Biochemist: The target is an ESAT-6-like protein from Eubacterium cellulosolvens, and the binder is a nanobody, numbered sequentially along its chain.

Target: MGEFSVSAGRVRTEINELAALNSRFKKQVEELRQTEGSLNGMWEGESRAAFHNAFHADSLQMESFYGTVLTFVRTLDEIVNKYEAAERRNLDIATRRNY

Starting binder: QVQLAETGGGLVQPGGARTLSCAASESNRRPVMMGWYRQAPGKPRELVAEIALYGYAVYGDSLKGRFTISRDNAANTVNLQMNNLAPEDTALYYCNADETDGDRFYSYWGQGTQVTVSS

How do they sit together?

Structural biologist: All structures and binding outcomes here are computed predictions, not measurements. The nanobody lies across a helical face. Its CDR1 meets target Leu70, Val73 and Arg74, its CDR2 runs from target Arg12 to Arg24 and touches Asp77, and its CDR3 reaches target Lys26 and the stretch from Tyr66 to Arg74. This design is our first incumbent, the running best on which mutations are made.

Biochemist: Does R29H+M33G+Y54W weaken or strengthen binding?

Structural biologist: It greatly weakens predicted binding. Originally, binder Arg29 pairs with target Glu78, Met33 rests on target Ala19, and Tyr54 hydrogen-bonds to target Arg12 and Asp77. The mutant has no reliable placement, and I cannot single out a cause.

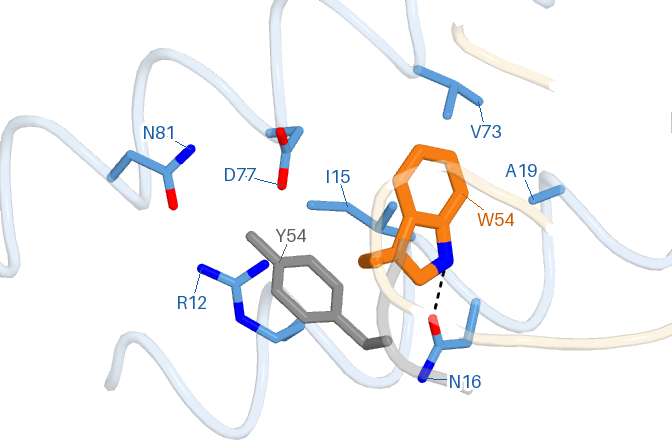
Y54W near target Arg12, Asn16 and Asp77, with the old side chain gray, the new one orange and target residues blue. These views use one predicted model apiece and draw its polar contacts as dashes; the text counts only contacts that most of the models share.

Biochemist: Would Y54T alone be a step backward?

Structural biologist: No, a predicted step forward, and it becomes the incumbent. In CDR2, threonine gives up tyrosine's hydrogen bonds but makes one to target Asn16 and still rests against Asp77. Binder Arg29 loses its salt bridge, while CDR3 gains hydrogen bonds to target Ser64, Gly67 and Thr71. The smaller residue may let the whole nanobody settle differently.

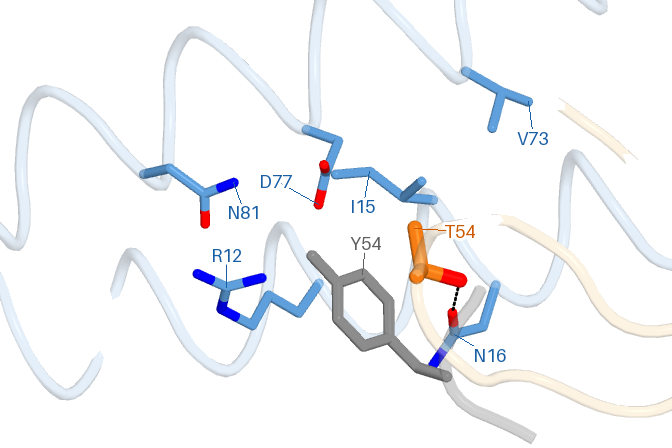
Y54T beside target Arg12, Ile15, Asn16 and Asp77.

Biochemist: Imagine the incumbent with only Y56L added. How would its affinity compare?

Structural biologist: Predicted affinity is comparable, so the incumbent stays. Leucine keeps this CDR2 position's contacts with target Asn16 and Ala20 and adds Ala19, while binder Asp98 stops packing against target Tyr66. The aromatic ring seems dispensable.

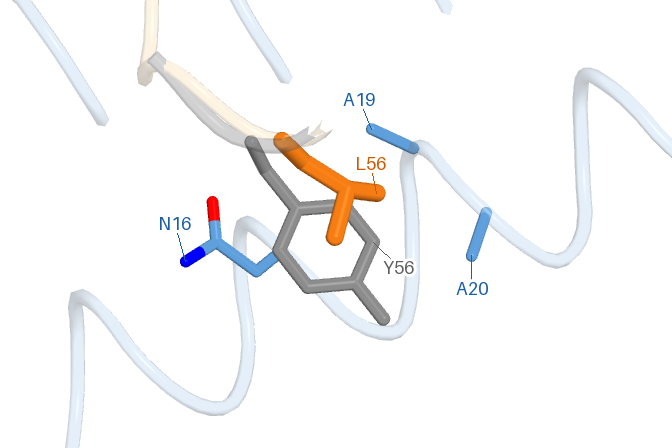
Y56L with target Asn16, Ala19 and Ala20.

Biochemist: How does V32L+M33D+T100V affect recognition?

Structural biologist: Predicted recognition suffers badly, with no trustworthy pose. Binder Val32 normally nestles against target Leu70, Val73 and Arg74, Met33 grazes Tyr66 and Leu70, and Thr100 hydrogen-bonds to Gly67 and Thr71. Added bulk, a charge near nonpolar groups or the missing hydroxyl could each matter.

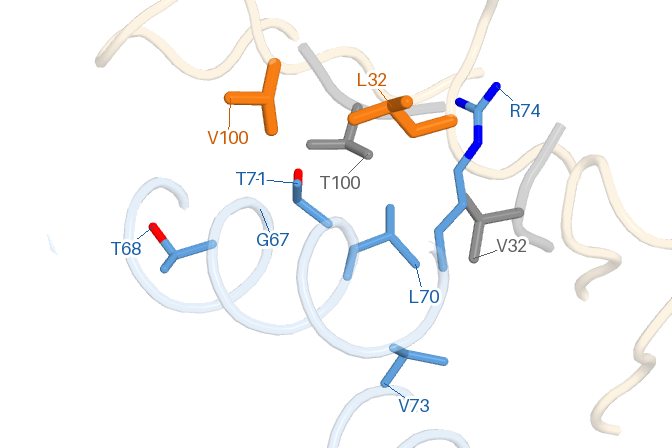
T100V and V32L among target Gly67, Leu70, Thr71, Val73 and Arg74.

Biochemist: Tell me whether R30Q+P31G+D103S leaves binding better or worse.

Structural biologist: Much worse, by prediction, and the model cannot place it with confidence. In the incumbent, binder Arg30 and Asp103 make backbone hydrogen bonds with target Arg74 and Ser64, respectively, and Pro31 only brushes Arg74. Replacing rigid proline with glycine might loosen CDR1, but that is untested alone.

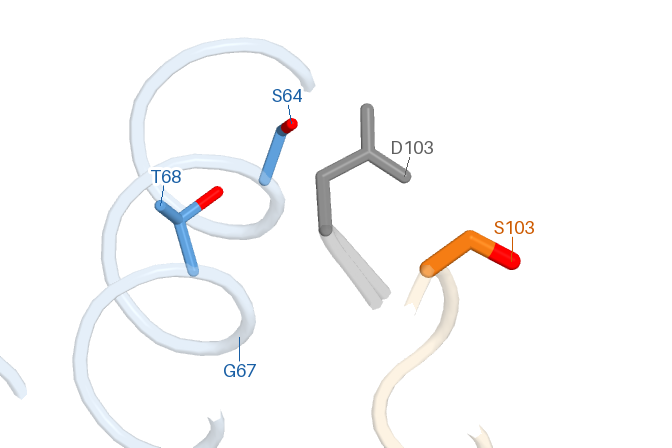
D103S, laid onto the earlier design's pose, near target Ser64, Gly67 and Thr68.

Biochemist: Does V32L by itself weaken or strengthen binding?

Structural biologist: It sharply weakens predicted binding, leaving no dependable pose. Leucine is hydrophobic too, but longer and branched farther out, so I infer that the CDR1 site against target Leu70, Val73 and Arg74 needs valine's compact shape. This could suffice to explain the earlier triple containing it.

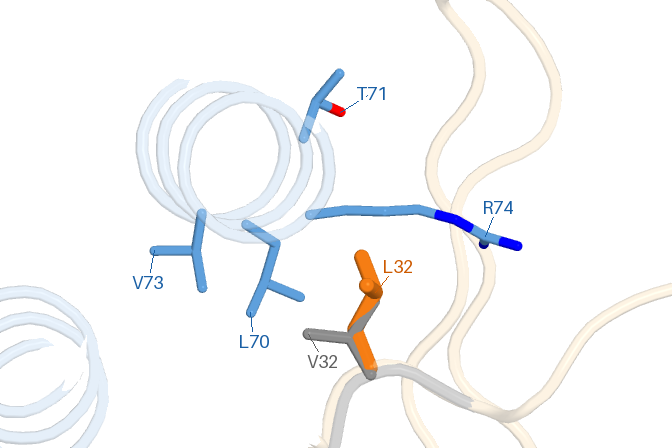
V32L facing target Leu70, Val73 and Arg74.

Biochemist: Would R29N+T100L+F105Y be a step backward?

Structural biologist: Yes, predicted binding worsens. Binder Asn29 still touches target Arg74, and Tyr105 covers Tyr66, Gly67 and Leu70. Leu100 lies on target Leu70, Thr71 and Arg74 without threonine's hydrogen bonds, and binder Glu99 loses its salt bridge to Arg74. The new packing may not repay those polar losses.

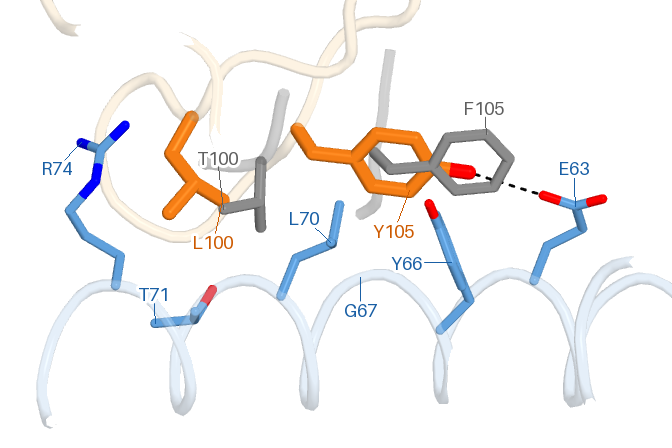
T100L and F105Y along target Tyr66, Gly67, Leu70, Thr71 and Arg74.

Biochemist: Imagine R30Q+T100H+F105M instead. How would affinity compare?

Structural biologist: Predicted affinity is far lower, and no convincing complex emerges. Binder Thr100 sits close to the target backbone at Gly67, where histidine might be awkward, and Phe105 lies against target Glu63 and Tyr66. With Arg30 changed too, the cause stays open.

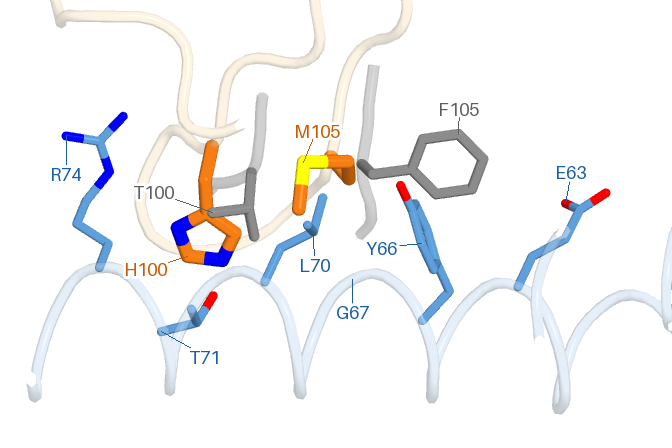
T100H and F105M, laid onto the earlier design's pose, near target Glu63, Tyr66, Gly67 and Thr71.

Biochemist: Help me understand what D98I does to recognition.

Structural biologist: Recognition is predicted to suffer severely. In CDR3, Asp98 forms a salt bridge with target Lys26 and a hydrogen bond with Tyr66. Isoleucine can make neither and hardly reaches them, and CDR3 also loses hydrogen bonds to target Gly67 and Ser64. The carboxylate probably anchors the loop.

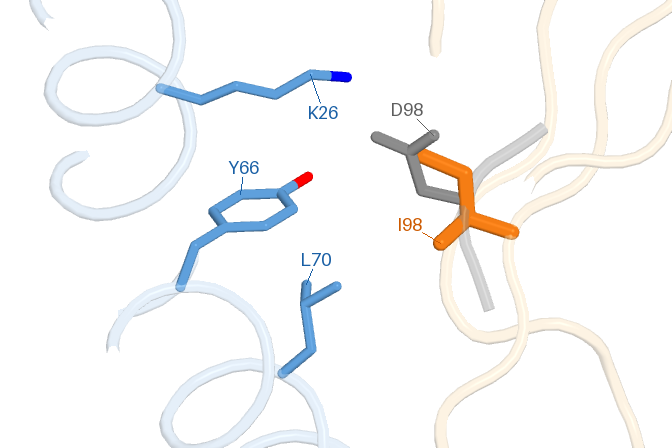
D98I beside target Lys26, Tyr66 and Leu70.

Biochemist: Is binding better or worse with E99N+T100V+D103G?

Structural biologist: Better in the prediction, so this is the new incumbent, with Thr54 retained. Binder Asn99 hydrogen-bonds to target Arg74 in place of a salt bridge, Val100 trades hydrogen bonds for packing against Gly67, Leu70 and Thr71, and Gly103 lets go of Ser64. Binder Asn96 gains a hydrogen bond to target Lys26, and Arg29 pairs with target Glu78 again. A less charged CDR3 may seat better, though no single mutation can take the credit.

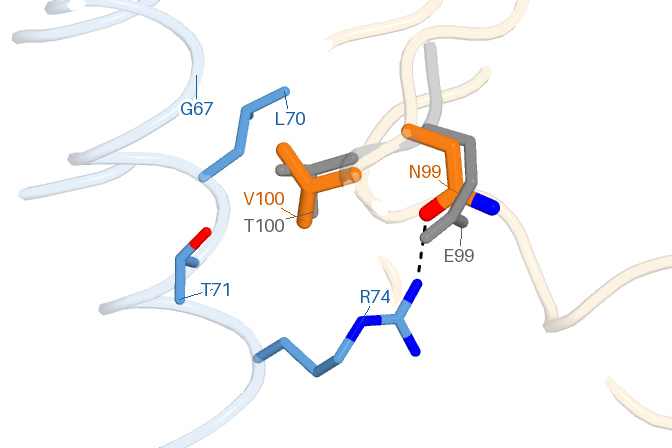
T100V and E99N with target Gly67, Leu70, Thr71 and Arg74.

Biochemist: Does M33D+Y56L+D98I weaken or strengthen binding?

Structural biologist: It weakens predicted binding drastically, and the pose becomes unreliable. Binder Met33 only skims the target and Tyr56 rests on target Asn16. Since Y56L alone is neutral in the previous incumbent and D98I very damaging, losing the link to target Lys26 and Tyr66 is my main suspect. Asp33 may contribute.

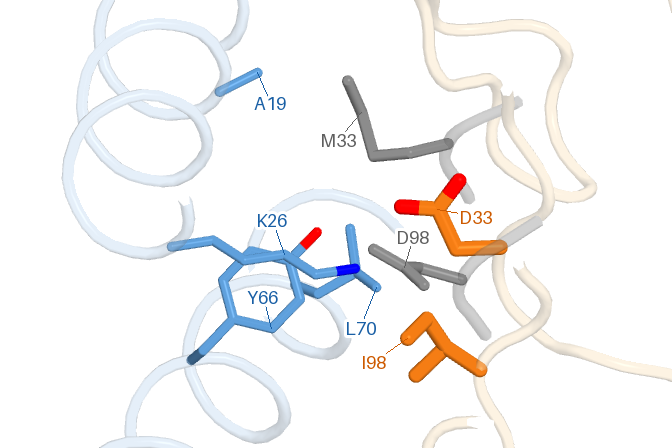
D98I and M33D near target Ala19, Lys26, Tyr66 and Leu70.

Biochemist: Would R29Y be a step backward?

Structural biologist: No, more like standing still in predicted binding, and it is not kept. This CDR1 arginine pairs with target Glu78 but also presses against the like-charged Arg74, while tyrosine makes no lasting contact. Attraction and repulsion may roughly cancel.

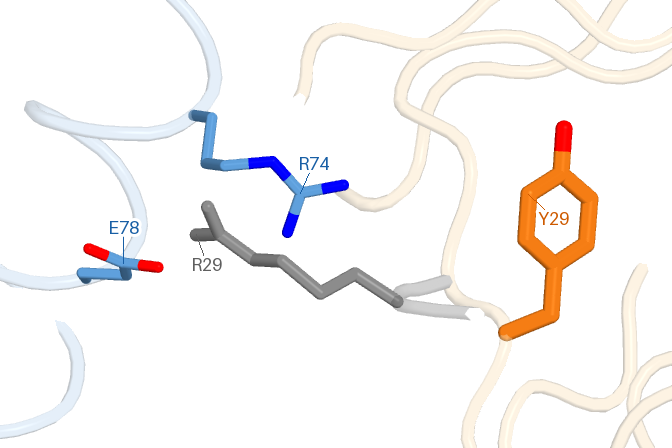
R29Y near target Arg74 and Glu78.

Biochemist: Imagine changing only T54N. How would affinity compare?

Structural biologist: Predicted affinity is lower. Asparagine loses threonine's hydrogen bond to target Asn16 and only grazes Ile15, Asn16 and Asp77, while binder Leu53 also comes off Asp77. Polarity alone is apparently insufficient, and threonine's branched shape may be what positions its hydroxyl.

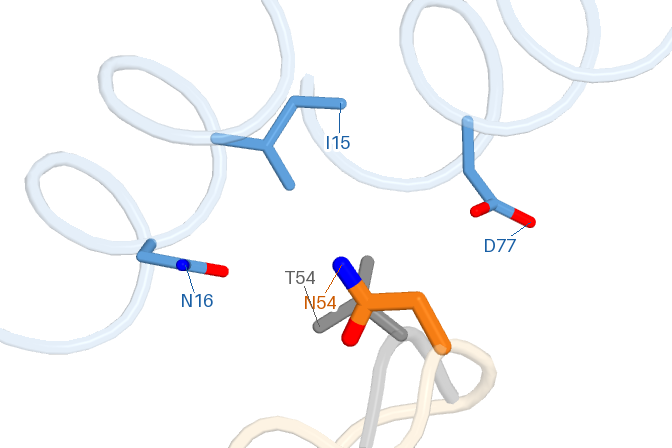
T54N with target Ile15, Asn16 and Asp77.

Biochemist: What is the effect of L53Q+V58Y+N99W on recognition?

Structural biologist: Predicted recognition suffers greatly, with no credible placement. The incumbent has binder Leu53 against target Asp77, Val58 against Ala20 and Ser23, and Asn99 bonded to Arg74. The new aromatic rings could crowd the helices, but their effects cannot be separated from each other or from Gln53's.

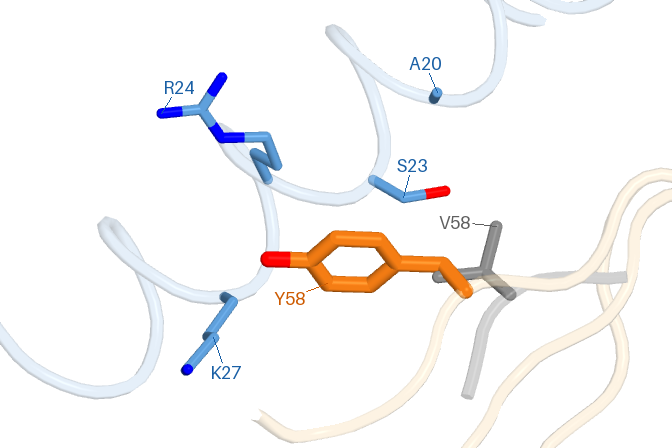
V58Y facing target Ala20, Ser23, Arg24 and Lys27.

Biochemist: Tell me whether A52V leaves binding better or worse.

Structural biologist: Neither; predicted binding is about equal, so Ala52 stays. In CDR2, valine makes proper contact with target Ala19, which alanine only brushes. Binder Met33 gains contact with target Leu70, but Val58 leaves target Ser23. There seems to be room here, with little reward for filling it.

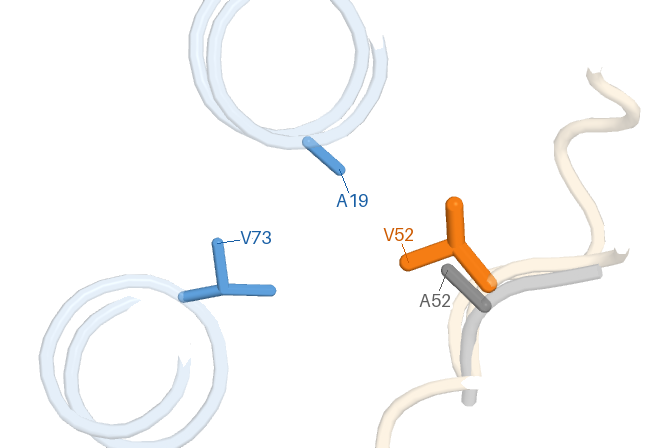
A52V beside target Ala19 and Val73.

Biochemist: Does N99D weaken or strengthen binding?

Structural biologist: Neither; the prediction is steady, and Asn99 stays. Aspartate turns the hydrogen bond with target Arg74 into a salt bridge, while binder Arg29 loses its own with target Glu78. A neutral partner apparently serves Arg74 about as well as a charged one.

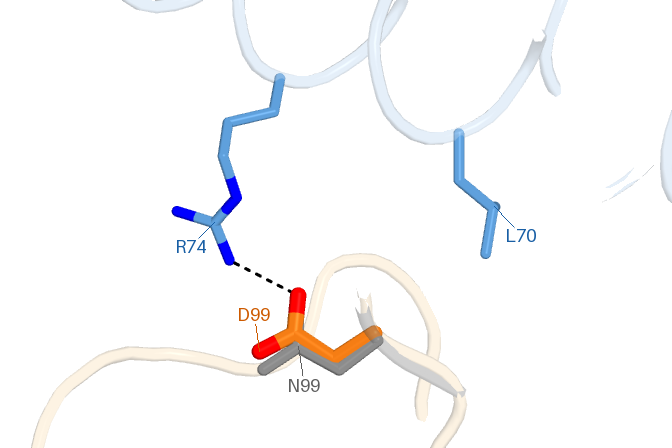
N99D with target Leu70 and Arg74.

Biochemist: Would T54H be a step backward?

Structural biologist: Yes, predicted binding worsens greatly. Histidine lies against target Ile15 and Asp77 but lacks the hydrogen bond to Asn16. Binder Val100 also shifts from target Gly67 toward Arg74, suggesting that the ring nudges the nanobody out of position.

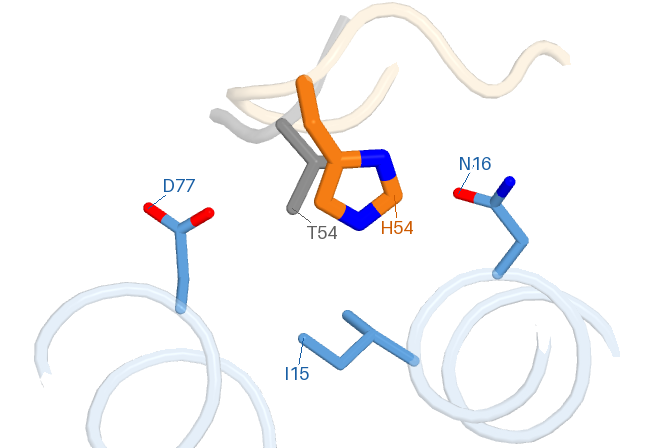
T54H among target Ile15, Asn16 and Asp77.

Biochemist: Imagine the incumbent with V32L+T54S+F105V. How would affinity compare?

Structural biologist: Predicted affinity is much lower. Binder Leu32 misses target Val73, Ser54 scarcely reaches Asn16 or Asp77, and Val105 touches Glu63 and Tyr66 but leaves Gly67 and Leu70. Binder Arg29 and Arg30 also lose their hold on target Arg74. That fits Leu32 displacing CDR1, though the other mutations may share the blame.

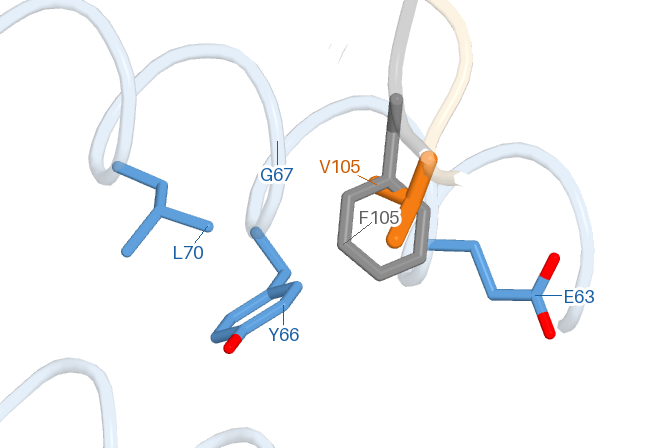
F105V near target Glu63, Tyr66, Gly67 and Leu70.

Biochemist: How does N28I+V58I+F105V affect recognition?

Structural biologist: Predicted recognition is essentially the same, so the incumbent stays. Binder position 28 makes no stable contact either way, Ile58 keeps target Ala20 and Ser23, and Val105 keeps Tyr66 and Leu70 but not Gly67. Binder Arg29 disengages while Arg30 pairs with target Asp77. In this company, position 105 manages without a ring.

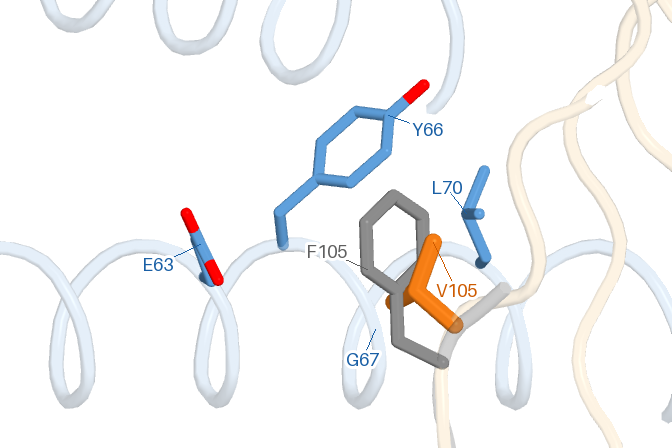
F105V with target Glu63, Tyr66, Gly67 and Leu70.

Biochemist: Which design comes out best overall?

Structural biologist: The one carrying Y54T+E99N+T100V+D103G. It is predicted to bind far better than the start, with moderate confidence in the modelled interface.

Its sequence: QVQLAETGGGLVQPGGARTLSCAASESNRRPVMMGWYRQAPGKPRELVAEIALTGYAVYGDSLKGRFTISRDNAANTVNLQMNNLAPEDTALYYCNADNVDGGRFYSYWGQGTQVTVSS

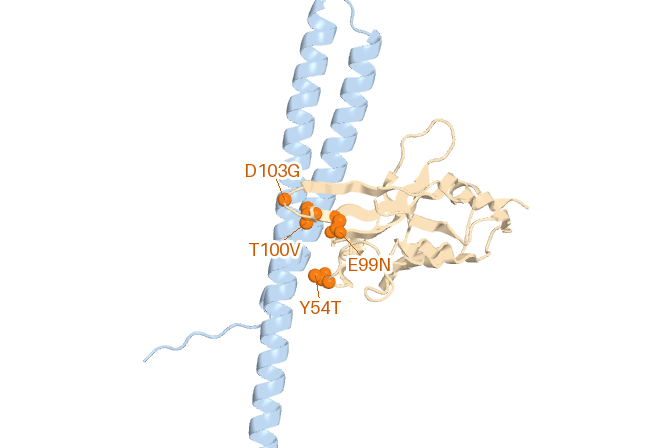
The whole final complex, with the target pale blue, the binder pale orange and side chains that differ from the start as orange spheres.

Biochemist: So what does this target want from a binder?

Structural biologist: The predictions favor a close fit of compact side chains, most clearly at binder positions 32, 54 and 98. They favor valine at 32 against target Leu70, Val73 and Arg74, threonine at 54 between target Asn16 and Asp77, and aspartate at 98 for target Lys26 and Tyr66. Asn99, Val100 and Gly103 are favored as a set, with either asparagine or aspartate at 99 serving target Arg74.

Binder positions 29, 52 and 56 accept the single substitutions tried without gain, and Ile58 and Val105 are tolerated in combination. The predictions argue against leucine at 32, rings or asparagine at 54, and swapping the charge at 98 for a hydrophobic side chain. Extra contacts alone do not reliably improve predicted binding to this helical face.